# Redesigning a Minibinder's Strand and Helix Against a CS Domain

The target is a CS domain-containing protein from the rotifer *Brachionus*, and the sequence used here may be only one domain of it. The binder is a small protein of 67 residues.

Target sequence: MPNETVPPFSFEEKNDNAVFILVIDGLKVHRTMSSMFKKQPSNAMVQNQIITEQAINFSIQMNDSKKLYRFQIKRLPTRINPDKCKVEFEKEKVVITLLKSEAETWKQFSESDYETIHLVKS

Starting design: FRARSAYAEKGGRPIKFFFGSALSPATVFKYAFKIDPSLKNAEAIYFIYRDENGKPRIERVKVKDYQ

Co-folded model of the target and the binder:
Amino acid sequence: MPNETVPPFSFEEKNDNAVFILVIDGLKVHRTMSSMFKKQPSNAMVQNQIITEQAINFSIQMNDSKKLYRFQIKRLPTRINPDKCKVEFEKEKVVITLLKSEAETWKQFSESDYETIHLVKS
Amino acid sequence: FRARSAYAEKGGRPIKFFFGSALSPATVFKYAFKIDPSLKNAEAIYFIYRDENGKPRIERVKVKDYQ
């Protein structure tokens, strides 16, 4: 099985958005002509980016070390609008913004134990 | 002590951190500052850890002690 790790991450709610920021040690980014204002990984490859109405499965693998980071939530507290969610890349981190479809605060979800957020482990 | 999670106040709203393992305060601050550099100006970060008996505890740690 690949060497999978759950990255350190933060959770914050901003209006109707649930924002996760994943720390990906050593991640570098670059801007390309085709991505004008969007930074893209320069030393890693996204392996999964699956966002559904109630789940997310994101993974990224570092080119040199082959270390694979996975951030997966099998069932989100409320439904989200997958078409209006985004994944953004910065130096050392990935920012995942999920647009909630319902007004319910995810505060109790974010205050639960760490294992409730981690869905699939290698 | 080592913490599996932490939180900070940010403009009156909490930001919560989750770690895959129990980490030292220095490592937690390293990750927190990578996520949000403005936290270097915060008063403290609250660490959630388990003591030697497995009981959950919260420890307030001043940011200035780890800059």
């Amino acid at each position: 099985m690949p060497n999978e790790t759950v990255p350190p991450f933060s959770f914050e709610e901003k209006n109707d958005n649930a924002v996760f920021i994943l720390v990906i040690d050593g991640l570098k980014v670059h801007r390309t002509m085709s991505s004008m204002f969007k930074k893209q990984p320069s030393n890693a490859m996204v392996q999964n980016q699956i966002i559904t109405e109630q789940a997310i499965n994101f993974s990224i693998q570092m080119n040199d070390s082959k270390k694979l980071y996975r951030f997966q939530i099998k069932r989100l507290p409320t439904r989200i609008n997958p078409d209006k969610c985004k994944v953004e890349f910065e130096k050392e981190k990935v920012v995942i913004t999920l647009l909630k479809s319902e007004a319910e605060t995810w505060k109790q979800f974010s205050e639960s134990d760490y294992e409730t957020i981690h869905l699939v482990k290698s | 002590f080592r913490a599996r999670s932490a939180y900070a106040e940010k403009g009156g709203r909490p930001i919560k951190f989750f770690f895959g393992s129990a980490l030292s305060p220095a490592t937690v601050f390293k990750y927190a500052f990578k996520i949000d550099p403005s936290l270097k100006n915060a008063e403290a970060i609250y660490f959630i850890y388990r003591d030697e008996n497995g009981k959950p505890r919260i420890e307030r740690v001043k940011v200035k002690d780890y800059q």

Every structure here is a computer model, and whether a change helps, hurts or leaves binding alone is likewise a computed verdict, not a laboratory result.

In the starting model, the binder's second strand lies along the target strand containing Phe9 to Glu12. Backbone hydrogen bonds link binder Lys16 to target Phe11 and binder Phe18 to target Phe9. Phe18 also rests against target Tyr114 and Ile117, while Phe17 covers Ser10. Beside this strand, the binder's first helix places Tyr31 on target Pro8 and Val23, and Ile35 on Ser10, Ile21 and Val23. Lys34 forms salt bridges with target Asp25 and Glu92. On the first strand, Lys10 pairs with Glu12.

Each variant below is compared with the parent sequence, meaning the best design so far.

## Phe17Gln and Phe19Asn

Both positions are on the second strand. Phe17 covers target Ser10, and Phe19 lightly touches Pro8 and Tyr114. The variant is predicted to bind the target much more loosely, and the model finds no clear placement for either new side chain. A likely reason is that two polar amides replace two greasy aromatic rings. The parent sequence is unchanged.

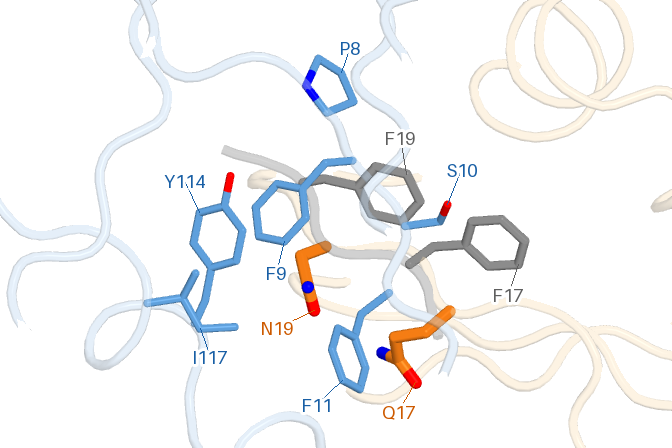
Phe17Gln and Phe19Asn (orange) over the old side chains (gray), near target Pro8, Ser10 and Tyr114 (blue). Each close-up shows one of several predicted models, with close polar atoms joined by dashes; some don't hold up in repeat predictions, and the text doesn't count them.

## Ile15Val and Ile35Lys

Ile15, on the second strand, sits against target Ser10 and Glu12. Ile35, on the helix, fills a space beside Ser10, Ile21 and Val23, and its backbone hydrogen-bonds to Lys93. With this pair, the predicted affinity falls sharply, and the modelled interface is no longer well defined. Valine is a mild change, so the likelier problem is a charged lysine beside Ile21 and Val23, though the pair was not separated. The parent stays.

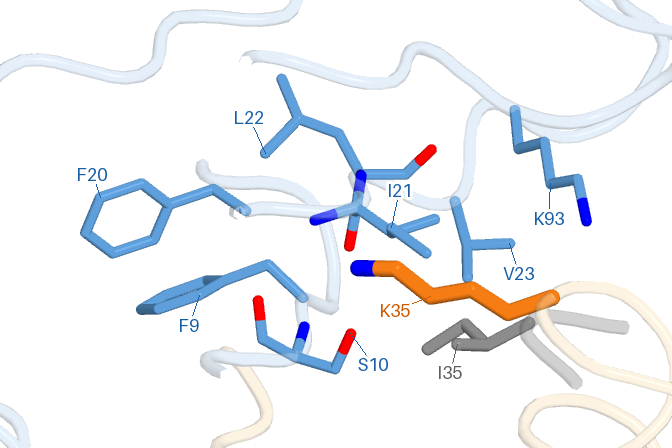
Ile35Lys laid onto the earlier pose, near target Ser10, Ile21, Val23 and Lys93.

## Phe18Ala and Gly20Ile

Phe18 rests on target Phe9, Tyr114 and Ile117, and its backbone bonds to Phe9. Gly20, in the loop that follows, only grazes Tyr114. This variant is predicted to underperform the parent sequence by a wide margin, with no dependable arrangement at the interface. Alanine probably leaves a gap where the aromatic ring was, but the isoleucine may contribute too. Neither substitution is kept.

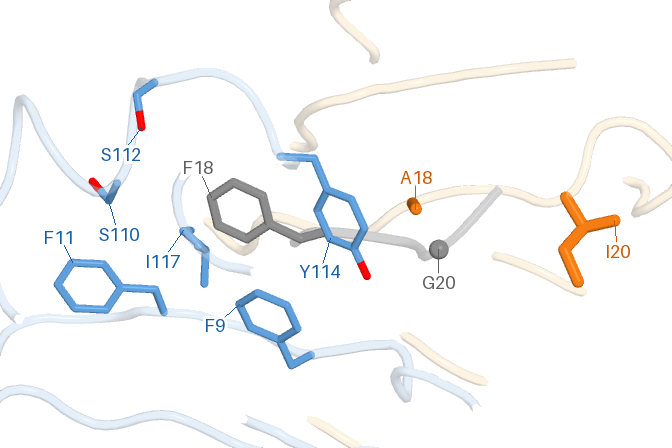
Phe18Ala and Gly20Ile laid onto the earlier pose, near target Phe9, Tyr114 and Ile117.

## Lys10Glu and Phe18His

Lys10 forms a salt bridge with target Glu12, though it also lies near the like-charged Lys14. Phe18 has the aromatic contacts just described. The variant is probably much looser than the parent, again by prediction, and the new side chains have no reliable modelled position. One plausible cause is that glutamate at position 10 would set a negative charge against Glu12. The parent carries on unchanged.

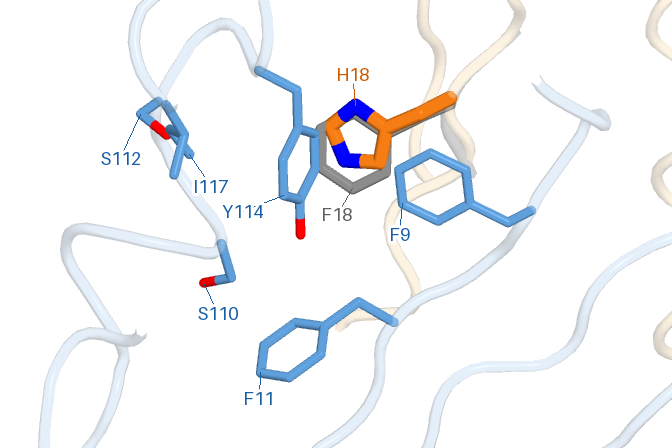
Phe18His, near target Phe9, Tyr114 and Ile117.

## Phe17Val

Here Phe17, the residue covering target Ser10, changes alone. If we introduce valine, what we expect to see is much looser binding, without a trustworthy pose. Because nothing else changes, the predicted loss belongs to this substitution. Valine is still greasy, so the likely shortfall is size: it offers less surface than phenylalanine. Phe17 stays.

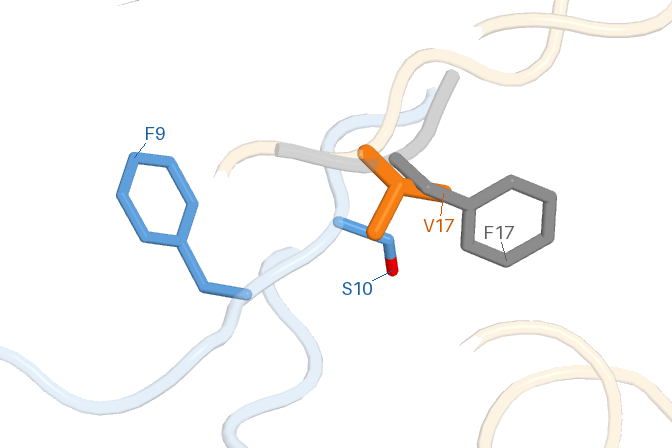
Phe17Val, near target Phe9 and Ser10.

## Pro14Glu

Pro14 lies near the start of the second strand and only brushes target Glu12. This variant is predicted to bind the target more tightly, a plain improvement. Glu14 itself makes only light contact with Phe11, Glu12 and Ser110. Nearby, binder Arg13 now forms a salt bridge with Glu12, while Lys10 gives up its own, and Ile15 no longer rests on Ser10. These exchanges don't clearly explain the gain. Pro14Glu is carried forward into a new parent sequence.

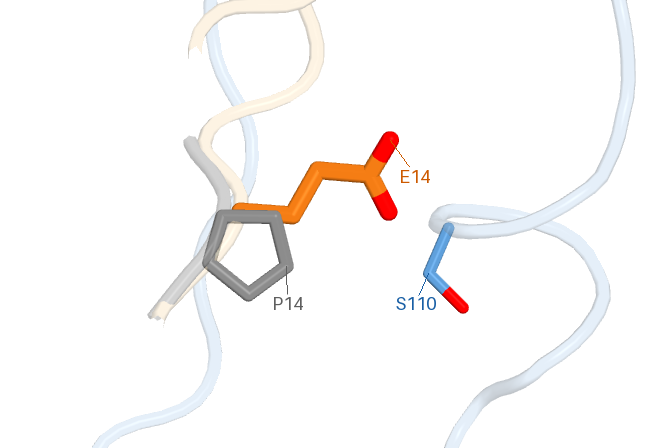
Pro14Glu, near target Ser110.

## Gly11Glu and Arg50Lys

Gly11 sits in a loop with no steady target contact. Arg50, on the third strand, forms a salt bridge with target Asp113. With both substitutions, the modelled affinity falls steeply, and the complex lacks a convincing pose. Lysine keeps the positive charge and Gly11 was touching nothing, so the contacts don't explain the size of this drop. The parent keeps Gly11 and Arg50.

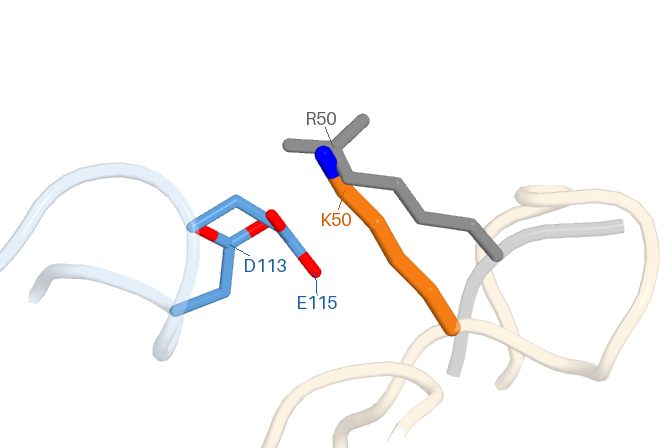
Arg50Lys laid onto the earlier pose, near target Asp113 and Glu115.

## Phe17Leu, Phe18Tyr and Phe19Thr

Three neighboring aromatics change together. In the current parent, Phe17 covers target Ser10, Phe18 rests on Phe9, Phe109, Tyr114 and Ile117, and Phe19 sits on Pro8. The variant is predicted to underperform the parent badly.

The binder shifts on the target. Tyr18 keeps its backbone bond to Phe9 and gains a side-chain hydrogen bond to the backbone of Ser110, but Leu17 and Thr19 make only slight contacts. Salt bridges from binder Arg4 to Glu115 and from Arg50 to Asp113 disappear, as does Lys16's backbone bond to Phe11. Smaller side chains at 17 and 19 may hold the strand less well. None of the three is kept.

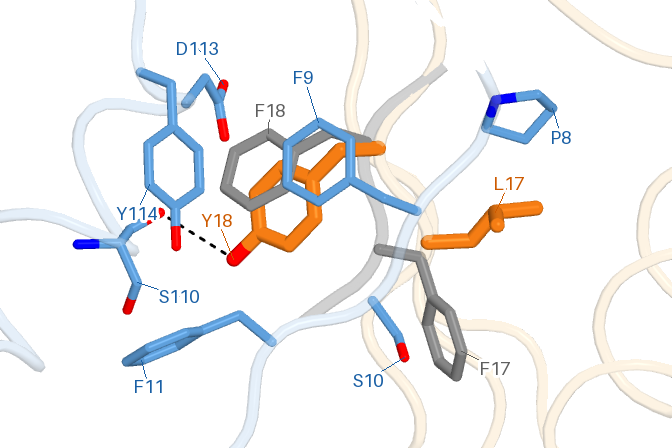
Phe17Leu and Phe18Tyr, near target Phe9, Ser10, Ser110 and Tyr114.

## Phe19Glu and Ile35His

Phe19 covers target Pro8, and Ile35 sits among Ser10, Ile21 and Val23. The pair is probably much looser than the parent, according to the model, which offers no firm pose. Both substitutions put polar side chains where greasy ones had been, a likely but unseparated cause. The parent stands.

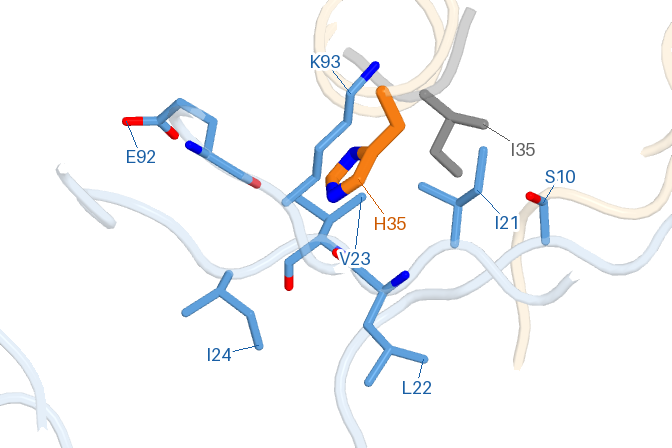
Ile35His laid onto the earlier pose, near target Ser10, Ile21, Val23 and Lys93.

## Phe17Leu and Ile35Tyr

Leucine returns at position 17, opposite target Ser10, now with tyrosine at 35, beside Ser10, Ile21 and Val23. What we expect to see is much looser binding, with the interface poorly resolved. Tyrosine is bulkier than isoleucine and may not fit the space, while leucine gives up an aromatic ring. The two effects can't be divided, and both are dropped.

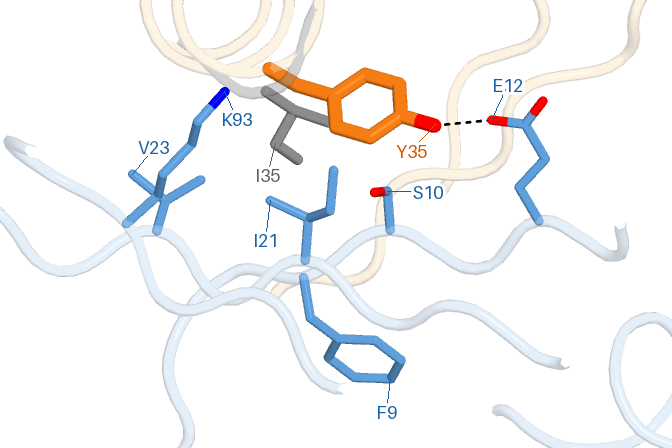
Ile35Tyr, near target Ser10, Ile21, Val23 and Lys93.

## Lys16Asn, Phe18Lys and Gly20Val

Lys16 pairs with target Phe11 through its backbone, and its side chain hydrogen-bonds to the backbone of Ser112. Phe18 sits among Phe9, Phe109, Tyr114 and Ile117, and Gly20 grazes Tyr114. The variant is predicted to bind far more loosely, with no well-supported pose. A charged lysine in Phe18's greasy surroundings is a likely contributor, though all three changed at once. The parent is retained.

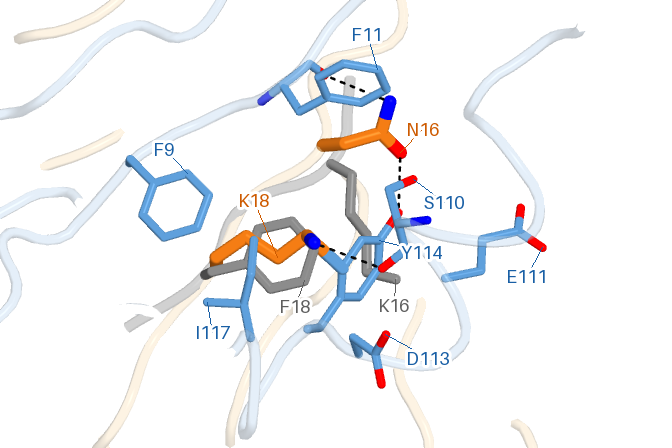
Lys16Asn and Phe18Lys, near target Phe9, Phe11, Tyr114 and Ile117.

## Lys10Phe, Gly20Ala and Arg50Lys

In the current parent, Lys10 no longer has a steady target contact, Gly20 grazes Tyr114, and Arg50 pairs with Asp113. With this trio, the predicted affinity rises plainly. Phe10 touches nothing steadily, Ala20 lightly meets Val6 and Tyr114, and Lys50 loses the salt bridge. Alanine's small added contact may help, but the credit can't be assigned. All three are carried forward in the new parent.

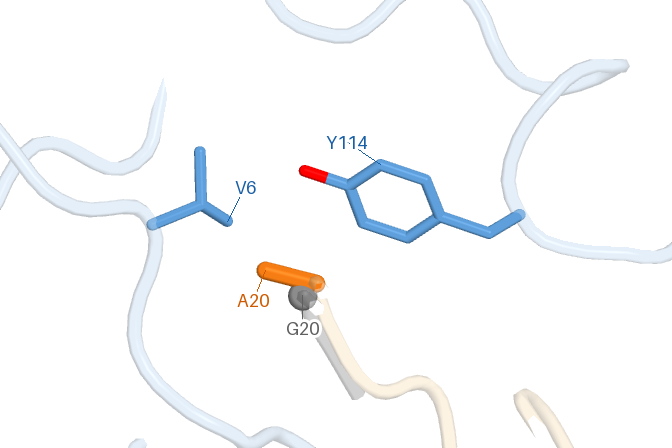
Gly20Ala, near target Val6 and Tyr114.

## Lys34Ser and Ile35Lys

These neighbors share the helix. Lys34 forms salt bridges with target Asp25 and Glu92, Ile35 rests on Ser10, Ile21 and Val23, and both have backbone bonds to Lys93. The variant is predicted to fall far short of the parent, with no settled pose. Serine has no charge to offer Asp25 and Glu92, which probably matters, but lysine at 35 clouds the comparison. Neither is adopted.

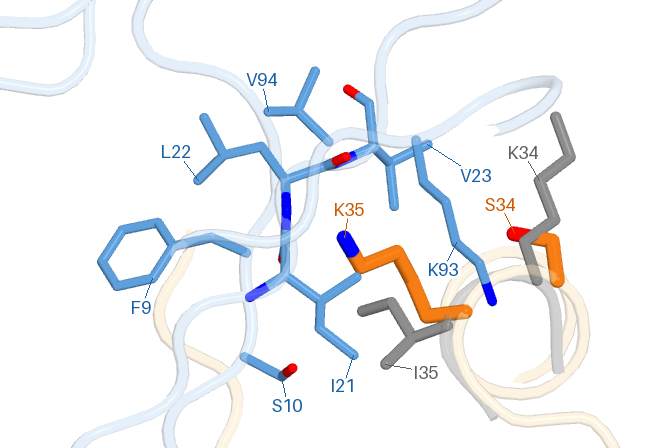
Lys34Ser and Ile35Lys laid onto the earlier pose, near target Ser10, Ile21, Val23 and Lys93.

## Phe29Met and Phe47Leu

Phe29 is on the helix and Phe47 on the third strand; neither has a steady target contact. The variant is probably tighter than the parent, a plain predicted gain. Met29 and Leu47 don't touch the target steadily either, so the interface offers no explanation. Both are carried forward together.

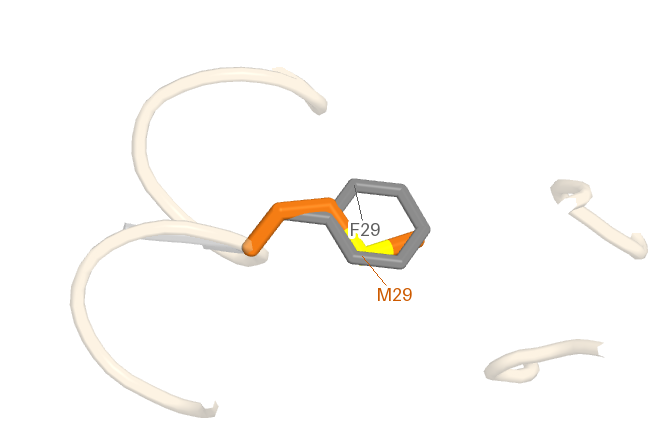
Phe29Met, with no target residue close enough to be drawn.

## Gly11Glu

Glutamate returns to loop position 11, this time alone. Gly11 touches nothing on the target. If we introduce this substitution, we expect steady binding, about level with the parent. Glu11 makes no steady contact either, which fits a neutral result. The parent keeps Gly11.

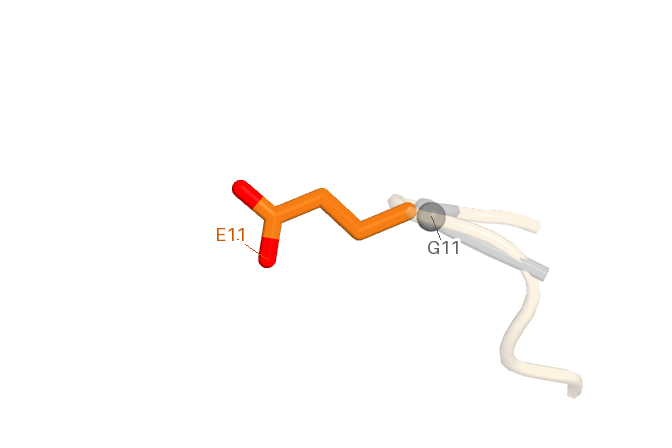
Gly11Glu, with no target residue close enough to be drawn.

## Arg4Tyr, Ile15Met and Ala20Ile

Arg4, on the first strand, forms a salt bridge with target Glu115. Ile15 sits against Glu12, and Ala20 touches Val6 and Tyr114. The variant is predicted to bind much more loosely. Tyr4 finds no steady partner, Met15 covers Ser10 and Glu12, and Ile20 keeps Val6 but loses Tyr114. Binder Ala3 gains Tyr114, while Phe18 loses Asp113 and Lys34 loses its backbone bond to Lys93. The missing charge pair at Glu115 may contribute, but the trio wasn't separated. The parent remains.

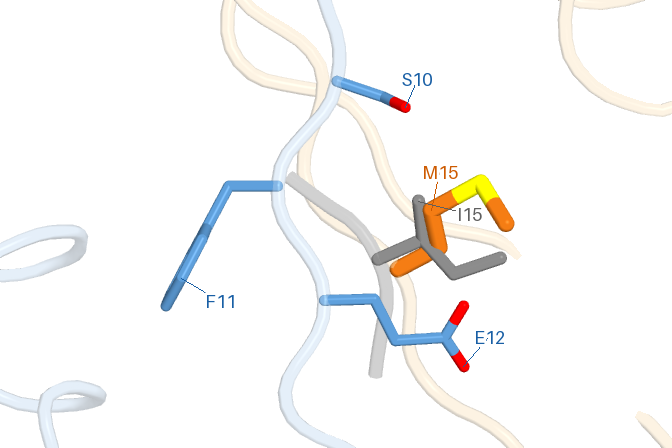
Ile15Met, near target Ser10, Phe11 and Glu12.

## Arg13Leu and Phe17Tyr

Arg13 forms a salt bridge with target Glu12, despite lying near like-charged Lys14. Phe17 covers Ser10. With both changed, the predicted affinity falls heavily. Leu13 only skims Glu12 and Glu13, while Tyr17 still covers Ser10. Losing the charge pair with Glu12 is the clearer suspect, though tyrosine isn't cleared. Neither is kept.

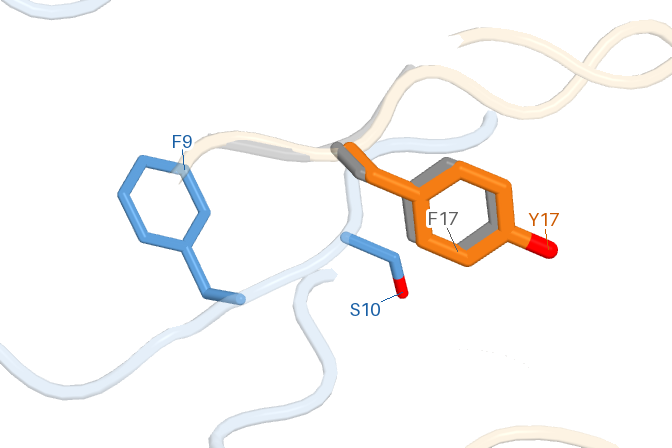
Phe17Tyr, near target Phe9 and Ser10.

## The final design

The best design overall is the parent that gained Phe29Met and Phe47Leu. It also carries Pro14Glu, Lys10Phe, Gly20Ala and Arg50Lys, and is predicted to bind far better than the starting design, with a confident modelled interface.

Final design: FRARSAYAEFGGREIKFFFASALSPATVMKYAFKIDPSLKNAEAIYLIYKDENGKPRIERVKVKDYQ

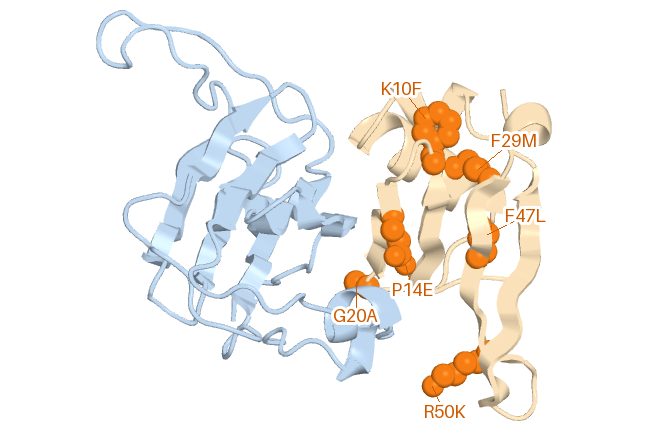
The whole final complex, with the target in pale blue, the binder in pale orange and the side chains that differ from the start as orange spheres.

## What this target wants from a binder

The predictions favor a greasy, aromatic second strand. Phe17 has the firmest support, since valine alone brings a large predicted loss; glutamine, leucine and tyrosine also fail there, but only in combinations. Phe18 belongs among target Phe9, Phe109, Tyr114 and Ile117, and Phe19 against Pro8. Every replacement tried at either position sits in a losing combination, so keeping both is prudent, not proven.

On the helix, position 35 favors isoleucine beside Ile21 and Val23. Lysine, histidine and tyrosine all appear there only in losing combinations. Next to it, a positive charge at 34 suits Asp25 and Glu92. Positive charges at 13 and 4 likewise match Glu12 and Glu115, though their replacements were never tested alone. The salt bridge from position 50 to Asp113 seems dispensable, since the final design lacks it.

At position 20, alanine belongs to an improved combination, whereas valine and isoleucine appear only in losing ones, so small looks safer. Glutamate at 14 is the one gain traced to a single substitution. Above all, the predictions advise against trimming the strand's aromatics or placing polar groups in the greasy space around Ile35.